The target was a bacterial nucleotidyltransferase family protein.

Target sequence: MKDMAAFARLVDALRPWLENLVVVGGWSHRLHRFHPLANPPAYLPLMTRDADVAFSEKASLGGDIGEALRLAGFREDFSSEHTPPIVQYQLGREGGFYAEFLAPLRGSRHRRDGSPDATIERAGITAQKLRYMELLLTIPWVVRLGNEVGVELEPPTEVAIANPVSFIAQKLLIRNERRPEKRAQDALYVHDTIELFGGNLAALREIWRGGIAPPLPAKTARTIEALCEEQFGAVTDVIRAAARIPQDRVIRPERMQQVCAFGLEQIFGIDQAALRQDVAG

Starting binder sequence: MYERWKKMPREELKEELVKMLKKLFIRYRGENPPREELERKADEAIEESKKEGVPFMIQLAKRL

The two are predicted to dock like this:
């Protein structure tokens, strides 16, 4: 089964819960191109087999998502030292498409009994708890998916996705927790998101300044701003590795660094006379 | 601005991109390259944007 068709089956199974779910991670990046602010480039988005679906711990998720997924042909694949175990919801052959559910990790990383606070069960599914997920749940974007955009969903369906500003910010914040290959992949996502929205960076800046930064702790907002320079102020080994990931295009590491440094400054930069797309100079 | 630039005749577009690239060099490099260099980079940015579908501003940033 093609991955877009598998994703459509996931969405179809999740219909009763979609108002409380946000697609994040690599699939949110794939779906960004369907948003009106995107300028889709000629190259394909970075492909992932997993769809990450997030919800708030405070969401009222009734019913049984696990049963809906099973009826749609998904099966559970458990991986775990945790209680409850981490679950991947597989469709088709092993190594194919799967979904994972995510929730925010807040406060202490440990429960009162000293065990890791790593998972949570809701509505018949188990979600992995990760840092900064609440950032991805803030001001979700909505895209309409259906036959008009090559997605086999009838009727056309609105799906909430992480906005690209929160997507980039979360990638910056989690860098030190990632394995090296994931650091490179995240850097490529940052680059590709900036190119995808490169005609509308001012709109992304408005989302940062007006919606994403204000509810953040001031220290976290300052950290995001500092990480832009730390991670993309020079050509690094992470950037060189990221530039080697695509097979359908050539990215020079110095140009990747230049795109990211420019785009991140336009979106997150401190209040200064940043170059606007108008000619007010 | 990207939408406006997409609709311009090439000669007008090139002049706009040269003006913008000059501003970018001053702001980010502290440099003011010769106009011939700015024009060459603007021409490259136009051609690459057509091929890749990547917006003009990003193509200019790549050439700083």
């Amino acid at each position: 089964m093609k991955d877009m068709a598998a994703f459509a089956r996931l969405v179809d199974a999740l219909r009763p819960w979609l108002e409380n779910l946000v697609v994040v991670g690599g699939w949110s990046h794939r779906l960004h191109r369907f948003h009106p602010l995107a300028n889709p480039p000629a190259y394909l988005p970075l492909m992932t087999r997993d769809a990450d679906v997030a919800f708030s711990e405070k969401a009222s998720l009734g019913g049984d998502i696990g049963e809906a997924l099973r009826l749609a042909g998904f099966r559970e694949d458990f991986s775990s030292e945790h209680t409850p175990p981490i679950v991947q919801y597989q469709l088709g052959r092993e190594g194919g498409f799967y979904a994972e559910f995510l929730a925010p990790l807040r406060g202490s990383r440990h429960r009162r009994d000293g065990s890791p606070d790593a998972t949570i069960e809701r509505a018949g599914i188990t979600a992995q708890k990760l840092r900064y997920m609440e950032l991805l749940l803030t001001i979700p974007w909505v895209v309409r998916l259906g036959n008009e955009v090559g997605v086999e969903l009838e009727p056309p369906t609105e799906v909430a996705i992480a906005n690209p500003v929160s997507f980039i910010a979360q990638k910056l914040l989690i860098r030190n927790e990632r394995r090296p290959e994931k650091r490179a992949q995240d850097a490529l996502y940052v680059h590709d998101t900036i190119e995808l929205f490169g005609g509308n960076l001012a709109a992304l800046r408005e989302i940062w300044r007006g919606g994403i930064a204000p509810p953040l702790p001031a220290k976290t907002a300052r950290t995001i701003e500092a990480l832009c320079e730390e991670q993309f102020g020079a050509v690094t080994d992470v950037i060189r590795a990221a530039a080697r990931i695509p097979q359908d295009r050539v990215i020079r590491p110095e140009r990747m660094q230049q795109v990211c440094a420019f785009g991140l400054e336009q979106i997150f930069g401190i209040d200064q006379a940043a170059l606007r797309q108008d000619v007010a100079g | 601005m990207y939408e406006r630039w997409k609709k311009m005749p090439r000669e007008e577009l090139k002049e706009e991109l040269v003006k913008m690239l000059k501003k970018l060099f001053i702001r980010y490099r502290g440099e003011n390259p010769p106009r011939e260099e700015l024009e060459r980079k603007a021409d490259e940015a136009i051609e690459e944007s057509k091929k890749e579908g990547v917006p003009f501003m990003i193509q200019l940033a790549k050439r700083l």

All structures and binding outcomes described here were computed, and none was measured in an assay.

The first design combined R4M, L24I and A61G and was predicted to impair binding severely. No reliable complex emerged. In the starting binder, R4 had no lasting target contact, L24 lay against target L275, and A61 against target F262. Glycine removes a methyl group and tends to loosen helices, so A61G was a plausible but unisolated cause.

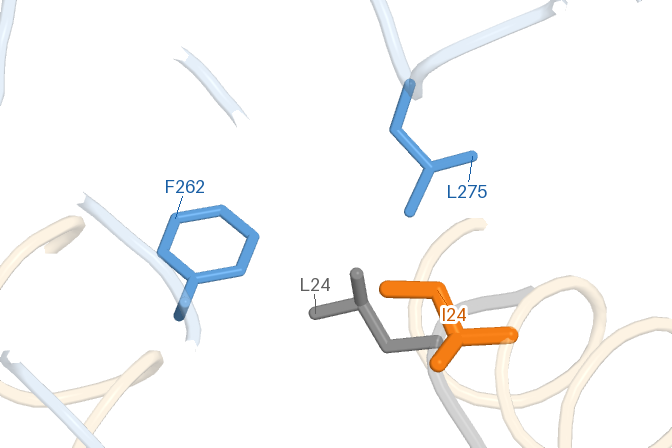
L24I overlaid on the earlier pose near target F262 and L275, with the old side chain gray, the new one orange and target residues blue. Each close-up shows one of several predicted models, with close polar atoms joined by dashes; the discussion ignores those that don't recur across predictions.

E3Q with Y28M was predicted to impair binding greatly. Binder E3 had only grazed target N39. Y28, in helix 2, had rested against target F262, E265 and L275 and hydrogen-bonded to E265 and Q266. Methionine kept the nonpolar contacts but lost the polar ones, suggesting that this site wanted more than hydrophobic bulk.

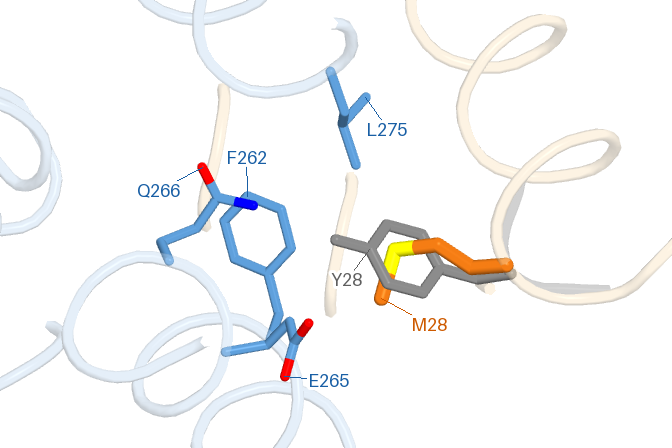
Y28M with target F262, E265, Q266 and L275.

For E3R, K23R and E52Q, the prediction was a large impairment of binding. The binder could not be placed with confidence. Its E3 and K23 had contributed little contact, and E52 had bonded to target A42 backbone to backbone, which glutamine could also do. These contacts did not explain the result.

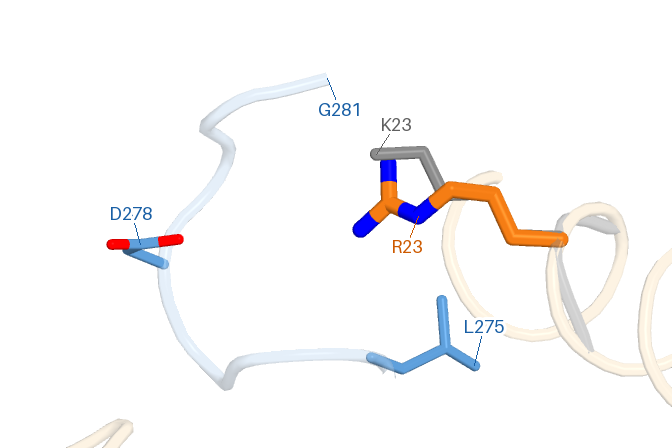
K23R overlaid on the earlier pose near target L275, D278 and G281.

Together, L24V, A61G and K62R were predicted to impair binding sharply. The pose became uncertain. Binder K62, in helix 4, had formed a salt bridge with target E195 while lying along R255 and V259. Arginine preserved that positive charge, whereas the other substitutions shortened side chains facing target L275 and F262, possibly weakening the hydrophobic fit.

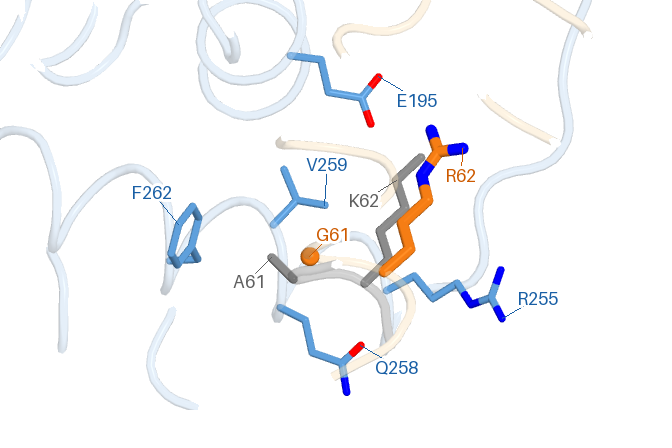
K62R and A61G overlaid on the earlier pose near target E195, R255, V259 and F262.

A design with M1D, K23A and V54I was predicted to improve binding and became the best design so far. Binder position 1 gave up its contacts with target D278 and V279, and L24 left target L275. In exchange, A23 in helix 2 met target V279, a nonpolar partner suited to its methyl group. The larger I54 kept its loop against target E195. All three substitutions were carried forward, though none could be credited alone.

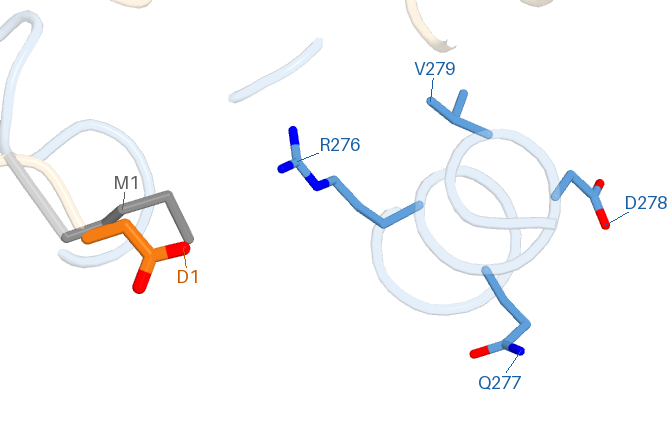
M1D with target R276, Q277, D278 and V279.

R27K and P55A were predicted to leave binding about the same and were not kept. Binder R27 had formed a salt bridge with target E265 and leaned on L275, which lysine only brushed. In the loop before helix 4, A55 retained proline's contact with target G198 but not N39 or G199, while binder I54 gained target P41. Either the lost contacts mattered little or the new one compensated.

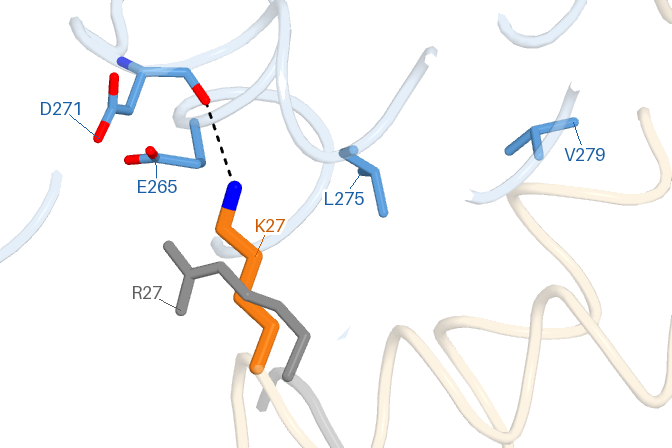
R27K with target E265, D271, L275 and V279.

Pairing E3S with Y28K was predicted to impair binding. Binder position 3 lost only a faint touch on target N39. K28 exchanged tyrosine's hydrogen bond to target E265 for a salt bridge but no longer covered F262. Methionine had offered a nonpolar surface and lysine a polar tip, and the two results suggested that tyrosine was useful for supplying both.

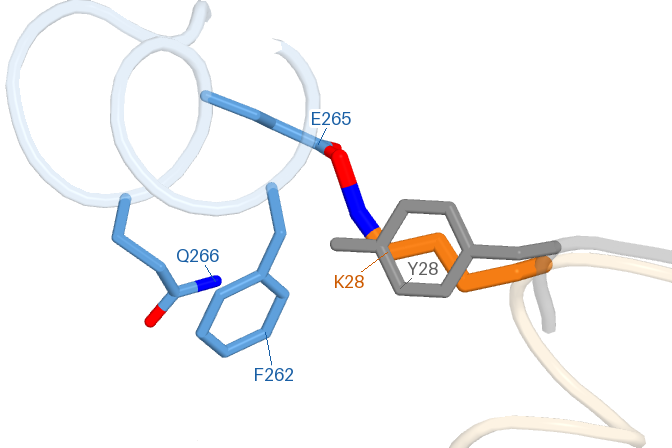
Y28K with target F262, E265 and Q266.

A steep impairment of binding was predicted for Y2D with L24H. No dependable pose remained. Binder Y2, in helix 1, had covered target loop residues N39 and G199, while L24 lay just within reach of target F262 and V279. Aspartate offers no broad ring to cover a loop, and histidine is more polar than leucine, so either could have contributed.

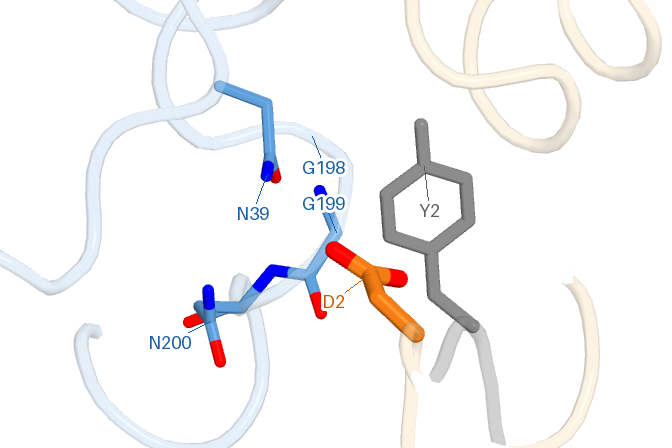
Y2D overlaid on the earlier pose near target N39, G198, G199 and N200.

R27Y and R29N, both in helix 2, were predicted to impair binding heavily. The binder's position was unresolved. Its R29 had no persistent target partner, and tyrosine could not replace the R27 salt bridge to target E265. Since lysine had been tolerated without that bridge, positive charge or flexibility may have mattered more than the bridge itself.

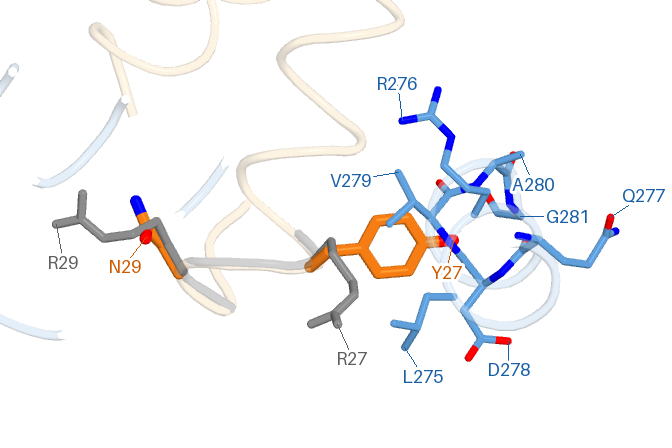
R27Y and R29N overlaid on the earlier pose near target L275 through G281.

With M20P and I54V, predicted binding was essentially unchanged, and neither was retained. Binder V54 met target E195 as isoleucine had. P20 reached target V279, where methionine had lacked a stable contact, and binder W5 and M57 gained target G281 and V279, respectively. Extra contact with the target's tail thus brought no evident net benefit.

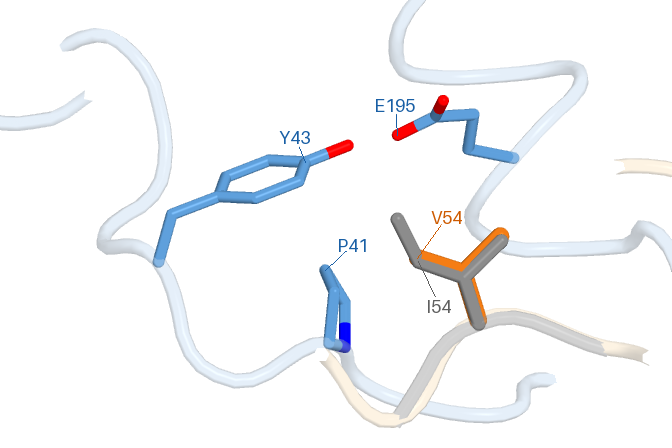
I54V with target P41, Y43 and E195.

The helix 4 substitutions I58K, A61M and K62F were predicted to impair binding severely. They yielded no credible complex. Binder I58 had nestled among target E195, G198, V259 and F262, so lysine probably placed a charge in a largely nonpolar site. M61 may have crowded target F262, and F62 could not form the salt bridge to target E195.

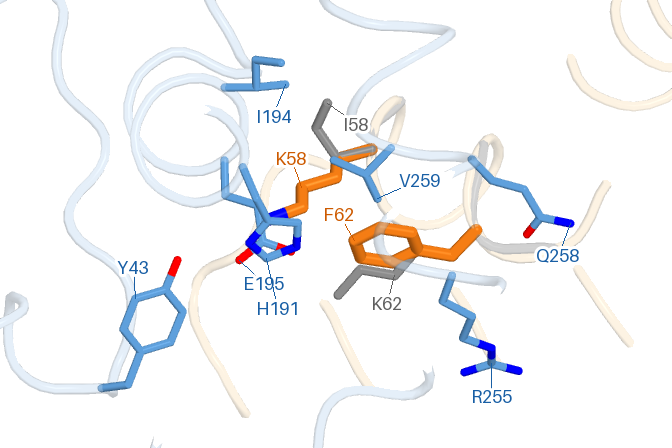
I58K and K62F overlaid on the earlier pose near target I194, E195, R255 and V259.

Combining Y2S, A23M and L64M was predicted to impair binding greatly. Binder S2 lost target N39 and scarcely reached G199, while M64 stayed marginal at target Q258. M23 met target A274 and L275 instead of V279. Binder R27 and Y28 also lost their polar bonds to target E265, and Y28 left F262, suggesting that the bulkier residue 23 had displaced helix 2.

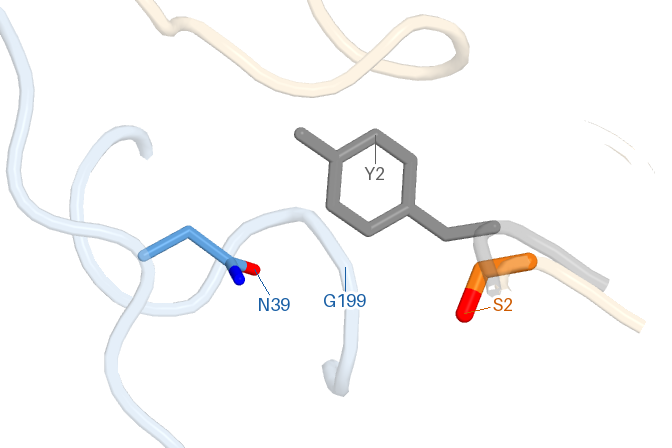
Y2S with target N39 and G199.

Binding was predicted to be much impaired by Y2R, K62R and R63K. Binder R62 kept the salt bridge to target E195 but brought its charge near target R255, where K63 remained close, as R63 had been. R2 lost tyrosine's hold on target N39 and G199. Repulsion, the uncovered loop, or both apparently outweighed a new contact between binder I54 and target P41.

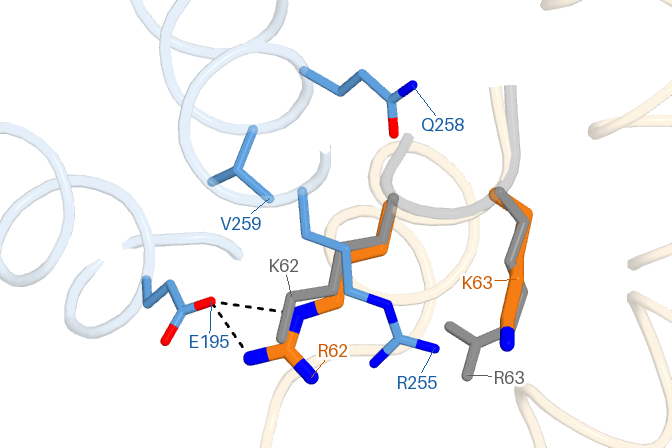
K62R and R63K with target E195, R255, Q258 and V259.

A23Y with E52I was predicted to impair binding sharply. No trustworthy placement was found. Tyrosine may have been too large where binder A23 met target V279. Isoleucine, less favorable in helices than glutamate, may have disturbed helix 3 where binder E52 made its backbone bond to target A42.

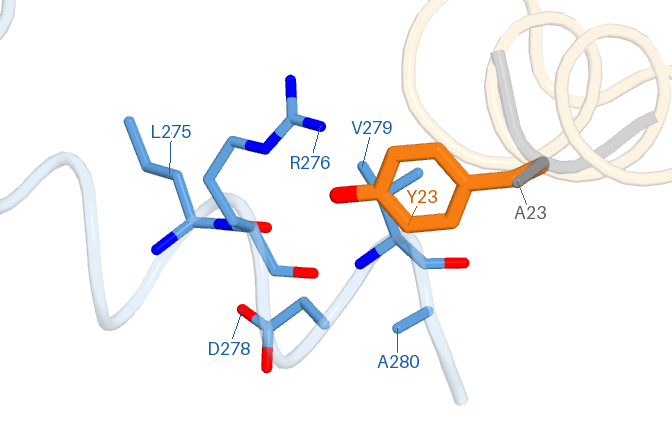
A23Y overlaid on the earlier pose near target L275, R276, D278, V279 and A280.

M20Q and R29K were predicted to improve binding, and both were carried forward in the new best design so far. Neither binder M20 nor Q20 held a lasting target contact, and K29 only skimmed target Q258, so direct contacts explained little. The effect may have been indirect: binder L24 now rested on target F262, and the backbone of binder L64 hydrogen-bonded to target Q258.

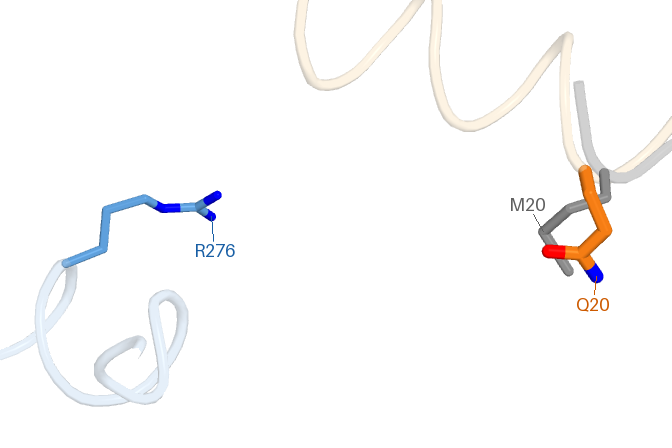
M20Q with target R276.

For R27F, I54A and K62R, a large impairment of binding was predicted. The complex could not be modelled reliably. Like tyrosine earlier, binder F27 removed a positive charge facing target E265. A54 offered less surface to target E195, and R62 may again have brought its charge near target R255.

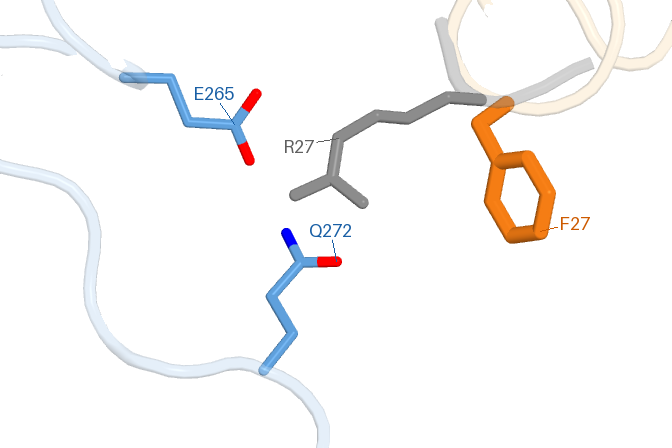
R27F overlaid on the earlier pose near target E265 and Q272.

L24F, K62L and L64E were predicted to impair binding heavily. The binder had no convincing pose. Its L62 could not pair with the charge of target E195, and F24 may have crowded target F262. Binder L64 had bonded to target Q258 through its backbone, so the role of E64 was unclear.

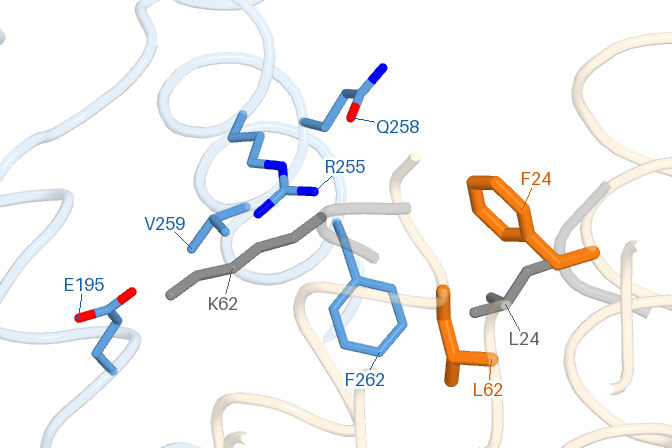
K62L and L24F overlaid on the earlier pose near target E195, R255, V259 and F262.

The best design overall carried M1D, M20Q, K23A, R29K and V54I. It was predicted to bind far better than the starting binder, with a confidently modelled interface.

Final binder sequence: DYERWKKMPREELKEELVKQLKALFIRYKGENPPREELERKADEAIEESKKEGIPFMIQLAKRL

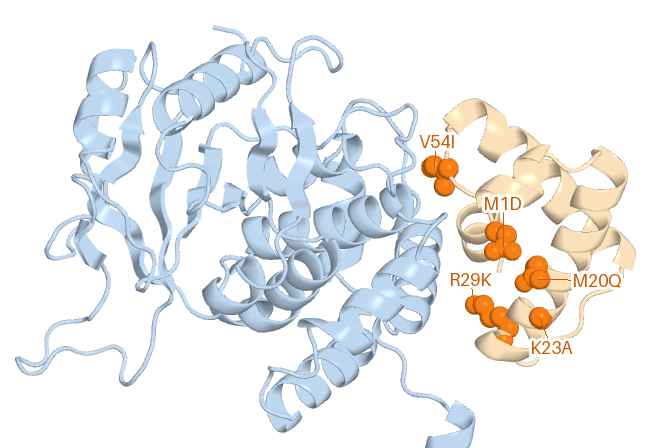
The final complex, with the target pale blue, the binder pale orange and side chains that differ from the start as orange spheres.

The predictions favored a nonpolar core around target V259 and F262, supplied by binder L24, M57, I58 and a small A61. Beside it, they favored tyrosine at binder position 28, with its ring against target F262 and its hydroxyl bonded to E265. Target E265 and E195 were best matched by arginine or lysine at binder position 27 and lysine at 62. Along the target's loops, the favored binder had Y2 and P55 covering N39 and G199, and the backbone of E52 bonded to A42. Isoleucine or valine suited binder position 54, and alanine suited 23.

The predictions disfavored designs with bulk at binder position 23, aromatic residues at 27, glycine at 61, charge at 58, or any tested replacement of Y2, L24, Y28 or K62. More positive charge near target R255 also looked unfavorable. Because every design changed several residues, these preferences remained inferences from combinations.